# Side-chain substitutions in a nanobody against a DUF4166 protein

The target is a DUF4166 domain-containing protein from Actinomycetes, possibly just one domain of it.

Target sequence: MESIRSLIAAAERDSRLPEGADERFTGYGIMGQPFSSGYLLALRRFPTTSVGPGYTAVWMRRPSGSWIMYTDVPAEVSCPRYFGSALESTSVHRIDVAWADDHRFTVDIADDVGLHWEVTLAATPVTRAMSALASALPAKLWGSPAFLRVMGAVAGPALQAGRIGLVGRVPNGQGFRANPKRMWFISGSTATLQGENLGSLRALPVQTRLGDFWIPQRGIFMMGSSRFDAFDPAAHHPLPGPPD

Starting nanobody: QVQLVESGGGLVQAGGSLRLSCAASGRISNFNTMGWYRQAPGKQRELVAAIATDGRTEYGDFVKGRFTISRGNAKNTVYLQMNSLSVEDTAVYYCAAISPGRWVKNLSREEYYKYWGQGTQVTVSS

In silico complex, binder last:
């Protein structure tokens, strides 16, 4: 079995976009990790995108329900492009992802954010089976909305992660389709925000979402690709870009 | 260090007008959002007006169309045109800005403003 660090290194060196004229992303990250404090953190790393340079983003949901996204590239070519109307704020920062060993890494955002986030990953029989299945299925199926709805309906219970949405609309109105290939559970994590501990790993009392993108109630690290419908300024409402 | 520098305050008769100016001194990236807060003696500081680079503006409820915020041609410059002034507008007016590169949905949340000027006194006489 290839190590997670080996897979990450290959993705950083050699990731390819799926074919198409739509907006496409290849990468990895944490789909969401809720904490007992009521905070939720997510990580997105896309070495390759069709809309701009590769980037890293951290999504944060405060206990109040407010969403914040931190990116290391402009908002209009990263996650806020799709989710911006649901955000309370977004800003550009250096985001440092560092691997300590084959299954453990940290995410740091310095200064006025003050995030230190440690993550340990594990493979289980469930994640191995789901990864094998996802990798074995023909690429054509991942373009089918009906198939994606069924897969989401099965994957949620199988991963004990609440609802999972692999297809739908995001807040700016664009449709999305996910194509996961490999996944792991988060077996352990700690996070501090400006020195304050975010607590233990715990599902939120009520599962949250951004548009039709349901945030898992259990920490899942995923590698794969995603696509969004081509942007249509008459129908889709991204937030304005940050200042020069 | 970066400083926001206000000008244009002073004494004016009720019904009169003033134009406040604010510019950033020092080297800093463009602020996404700049605005004005005011504080009268014994009262809490309150939003007067804010403007973002995407064209959004926000005004305090008490403004009632009398004030207009605008951006200057120079980087990090804003103006506040204050018309139909009354005694109740007497306060120290502070220029404020949200950190460069940060976009926020709600321009009126004071907690987002990390840069503040020293303030300029506006006094409205009856």

The site runs from a helix (target G84 to A86) through a short loop (L87, E88) into a strand (S89 to V92), with R62 and the C-terminal tail nearby. The nanobody, numbered sequentially here, meets it mainly through CDR3. All structures and binding effects below come from computation, not experiment.

## Trial 1: G101L and R102H

With G101L and R102H, predicted binding improves. Binder G101 only grazes the strand, whereas leucine packs against target V92 and shares a backbone hydrogen bond with it. Histidine rests on target S91 as arginine did. Better strand pairing may explain the gain, but neither substitution is tested alone. Both are kept.

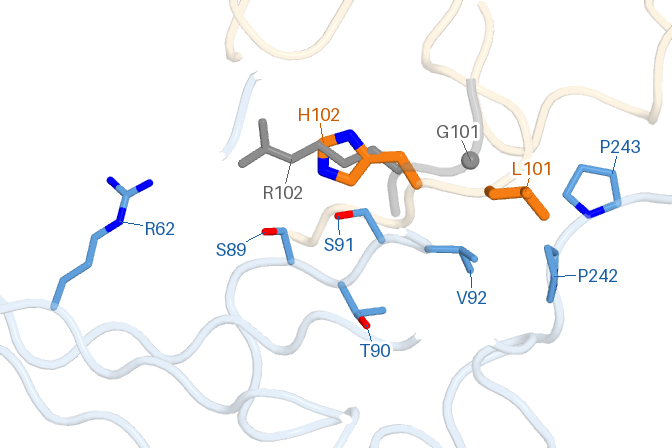
G101L and R102H beside target S89 to V92, with old side chains gray, new ones orange and target residues blue. In every panel, a dashed line is a polar contact in that particular model; the description keeps to bonds found in a majority of the models.

## Trial 2: S29P and H102V

The S29P/H102V variant's predicted engagement likely remains steady. Binder position 29 has no stable contact either way, and valine takes over histidine's contact with target S91, suggesting that this spot tolerates different side chains. Neither substitution is adopted here.

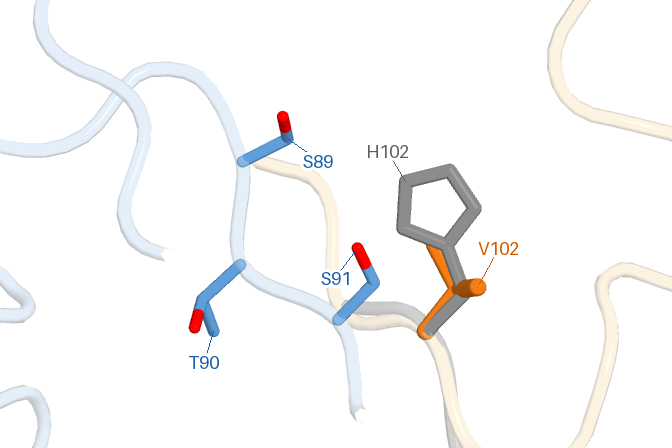
H102V next to target S89, T90 and S91.

## Trial 3: N32G and R109P

One would expect N32G/R109P to bind about as tightly as the best design so far. Glycine just brushes target P243. Proline gives up binder R109's salt bridge to target E88, but also removes a positive charge near target R62, so the effects may cancel. The pair is set aside.

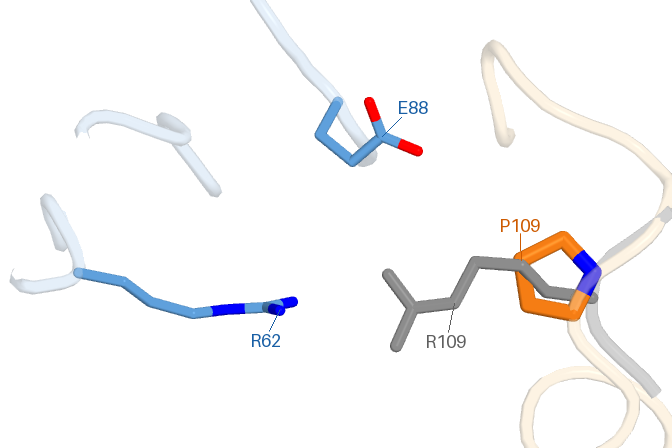
R109P with target R62 and E88.

## Trial 4: F31R, P100A and L101V

Here's my read on F31R, P100A and L101V: probably a loss in predicted affinity. Arginine gains contact with target P242, position 100 stays off the target, and valine preserves leucine's interactions with target V92. Elsewhere, binder K114 loses its salt bridge to target D112, which may contribute. All three are dropped.

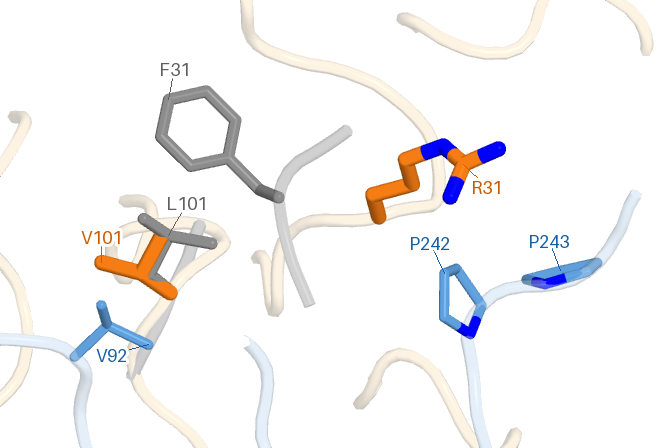
L101V and F31R with target V92, P242 and P243.

## Trial 5: H102V, K105R and R109L

With H102V, K105R and R109L, modelled binding improves. Binder R105 retains lysine's backbone pairing with target E88 and adds hydrogen bonds to the backbone of target S85 and L87, a job suited to arginine's branched donor group. Leucine trades the salt bridge with target E88 for packing and takes a like charge away from target R62.

Valine still sits on target S91, and binder Y112 gains a hydrogen bond to target S89, though some packing elsewhere is lost. The credit cannot be divided, and all three carry forward.

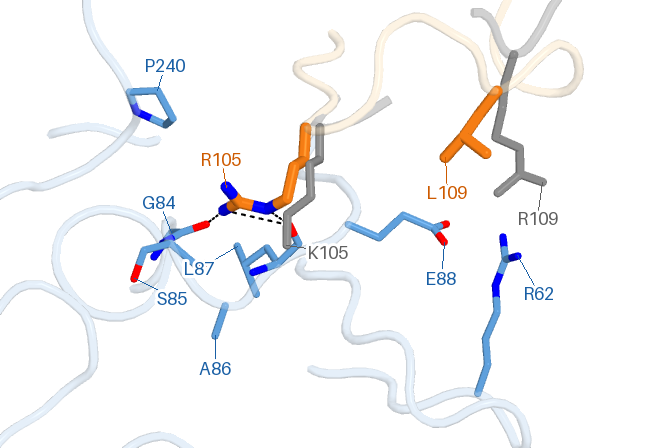
K105R and R109L with target R62 and G84 to E88.

## Trial 6: S29P, N32S and T33V

The S29P/N32S/T33V variant's predicted engagement likely intensifies. None of these CDR1 positions contacts the target consistently before or after, so direct contacts don't explain it. Binder D54 regains packing against target P240, perhaps through a change in loop shape. All three are kept.

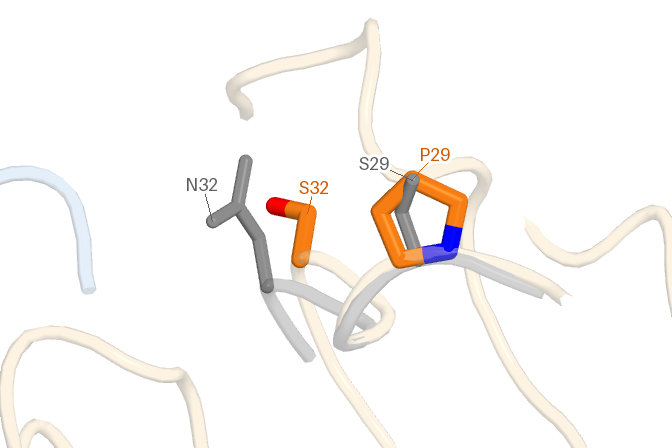
S29P and N32S, with no target residue near enough to draw.

## Trial 7: T53V and Y112Q

One would expect T53V/Y112Q to bind far more weakly than the best design so far. Binder Y112 both packs against and hydrogen-bonds to target E88 and S89, which glutamine hardly reaches. The salt bridge from binder E111 to target R62 also goes, while valine merely skims the tail. Losing the ring and hydroxyl is the likelier cause, and neither substitution stays.

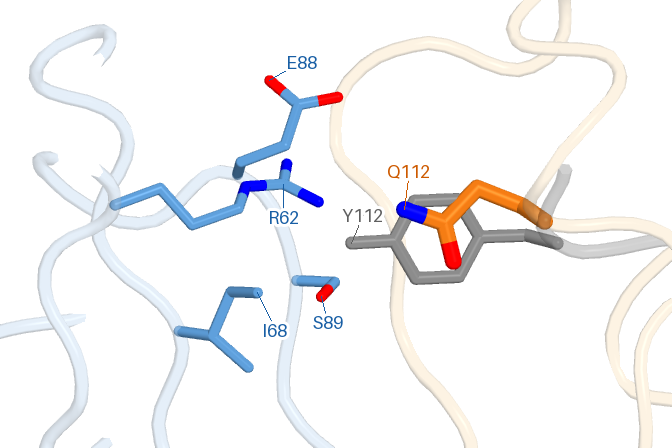
Y112Q among target R62, I68, E88 and S89.

## Trial 8: R105Y, L109T and Y112Q

My read on R105Y, L109T and Y112Q: probably a large loss in predicted affinity. All three original residues contact target E88, and tyrosine cannot reproduce arginine's spread of hydrogen bonds. The variant cannot be placed reliably on the target, so its contacts are unknown. It is discarded.

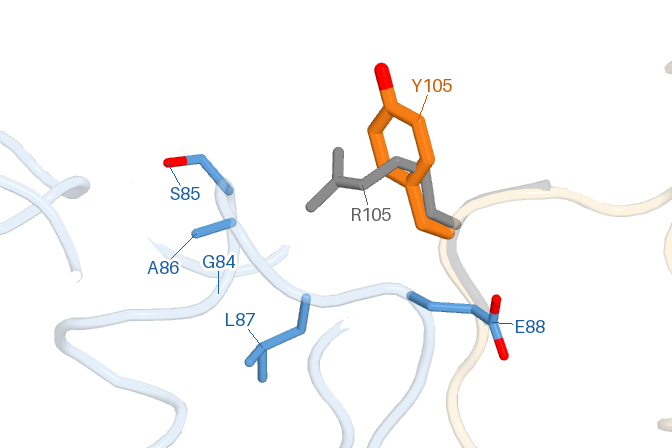
R105Y laid onto the earlier design's pose, beside target G84 to E88.

## Trial 9: T53Y, W103S and V104L

With T53Y, W103S and V104L, computed binding suffers badly. Binder W103 spans target S89 and T90 in the strand and L239 and P240 in the tail. Serine keeps only the backbone hydrogen bond to T90, and the nanobody shifts. Tyrosine now meets target P243 and leucine target E88, apparently too little to replace the large indole. None is retained.

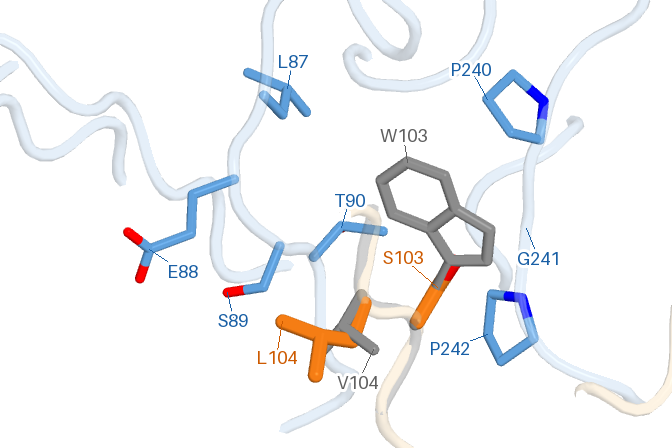
W103S and V104L with target L87 to T90 and P240 to P242.

## Trial 10: N30R, L101G and L109R

The N30R/L101G/L109R variant's predicted engagement likely fades. Binder position 30 loses its hydrogen bond to target D244, and glycine loses the packing and backbone bond with target V92. Binder R109 restores the salt bridge to target E88, but again sits near positively charged target R62. The set is rejected.

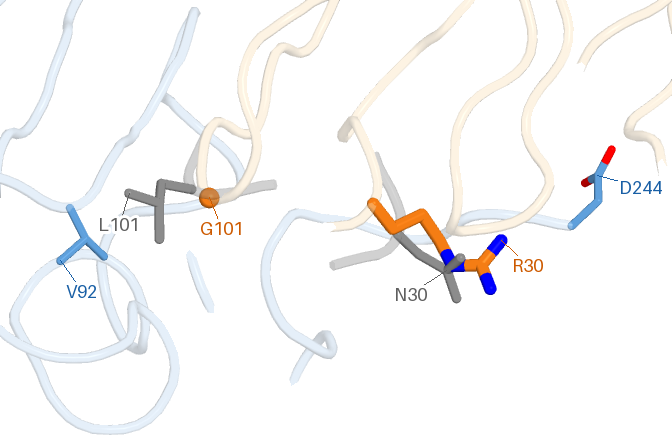
L101G and N30R with target V92 and D244.

## Trial 11: N30D, T53N and Y112K

One would expect N30D/T53N/Y112K to bind more weakly than the best design so far. Lysine forms no salt bridge with target E88 and forfeits tyrosine's hydrogen bonds, while binder E111 parts from target R62. Aspartate loses contact with target D244, plausibly through repulsion. Binder N53 gains packing on target P242, but nothing carries forward.

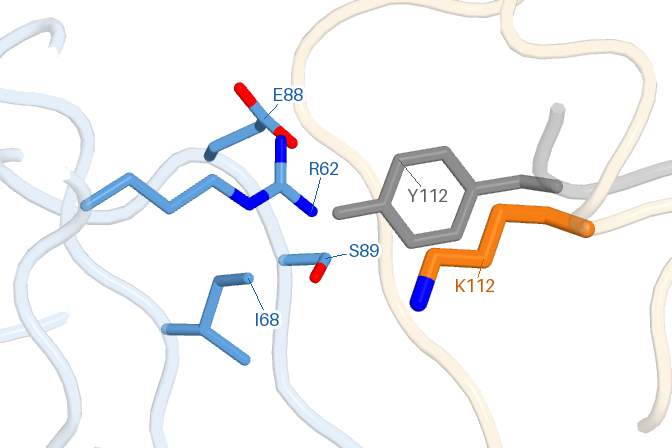
Y112K among target R62, I68, E88 and S89.

## Trial 12: V104Y and Y112N

My read on V104Y and Y112N: probably a steep drop in predicted affinity. Binder position 104 remains marginal, while asparagine hydrogen-bonds to target R62 and E88. Other hydrogen bonds appear too, but the nanobody moves and binder L101 loses its hold on target V92. The new polar contacts may come at the cost of strand pairing. Both substitutions are dropped.

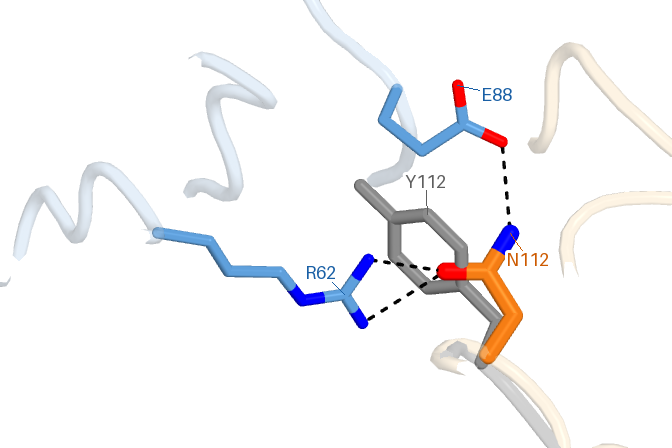
Y112N near target R62 and E88, with the old binder laid onto the new pose.

## Trial 13: L101I, R105F and L109F

With L101I, R105F and L109F, predicted binding suffers severely. No trustworthy complex emerges, so the contacts cannot be compared. Phenylalanine's side chain has no donors for the target backbone that binder R105 engages, which makes that substitution a suspect. None is kept.

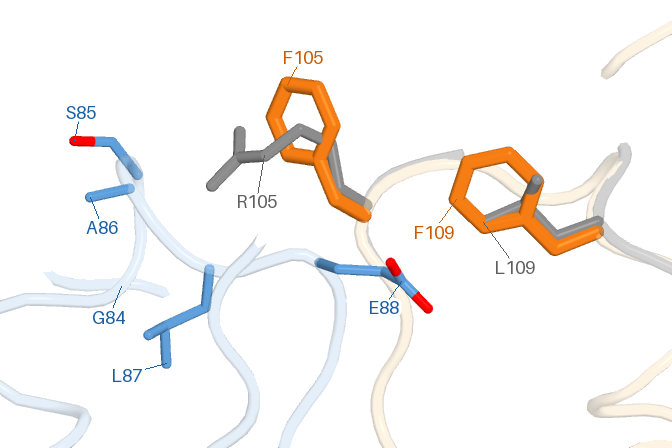
R105F and L109F beside target G84 to E88.

## Trial 14: N30R and L101G

The N30R/L101G variant's predicted engagement likely remains steady, and it is not adopted. The hydrogen bonds to target D244 and V92 disappear again, perhaps offset by a new one from binder W103's backbone to target S89. Trial 10 differs only by L109R, which points to that arginine as the liability there.

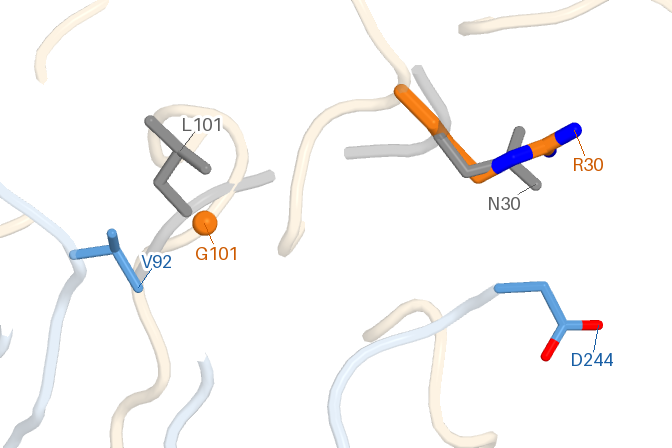
L101G and N30R alongside target V92 and D244.

## Trial 15: W103R, V104P and R105L

One would expect W103R/V104P/R105L to bind far more weakly than the best design so far. It removes the indole bridging strand and tail and the arginine reaching target G84, S85 and L87, while proline constrains the backbone between them. Without a dependable pose, these explanations remain guesses. The variant is discarded.

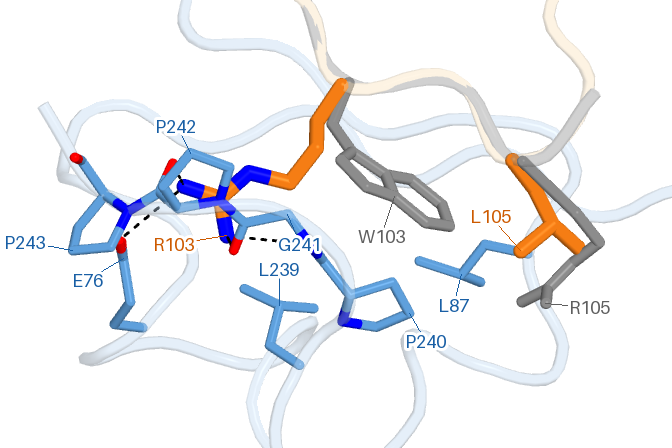
W103R and R105L with target E76, L87 and L239 to P243.

## The final design and what the target wants

The overall best comes from trial 6 and is predicted to bind far better than the start, with a confidently modelled interface. It carries S29P, N32S, T33V, G101L, R102V, K105R and R109L.

Final sequence: QVQLVESGGGLVQAGGSLRLSCAASGRIPNFSVMGWYRQAPGKQRELVAAIATDGRTEYGDFVKGRFTISRGNAKNTVYLQMNSLSVEDTAVYYCAAISPLVWVRNLSLEEYYKYWGQGTQVTVSS

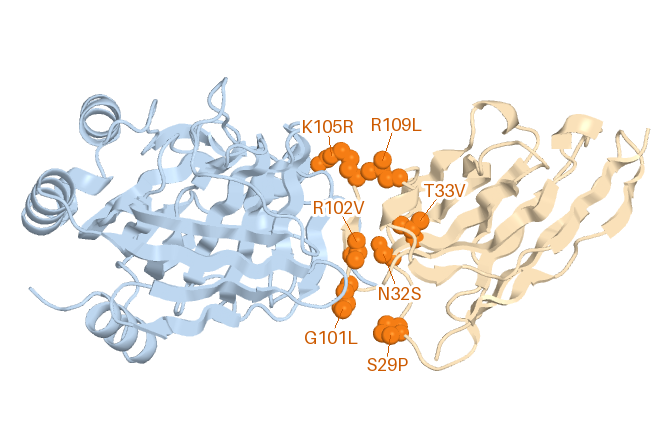
The final complex, with the target pale blue, the binder pale orange and side chains that differ from the start as orange spheres.

The predictions favor a CDR3 whose backbone pairs with target V92, T90 and E88 through binder positions 101, 103 and 105. Three side chains appear to carry the interface: a large aromatic W103 between strand and tail, R105 donating hydrogen bonds around the helix end, and Y112 offering both ring and hydroxyl to target E88 and S89. Every variant replacing one of these fares worse, although each includes other substitutions.

At binder position 109, the predictions favor neutral leucine over arginine, probably because target R62 lies close by. Position 102 accepts varied side chains, L101's packing seems dispensable in at least one setting, and the CDR1 set P29, S32 and V33 appears to help indirectly. They argue against shrinking 103 or 112, putting an aromatic or aliphatic residue at 105, or chasing a salt bridge to target E88 without checking the charges around it.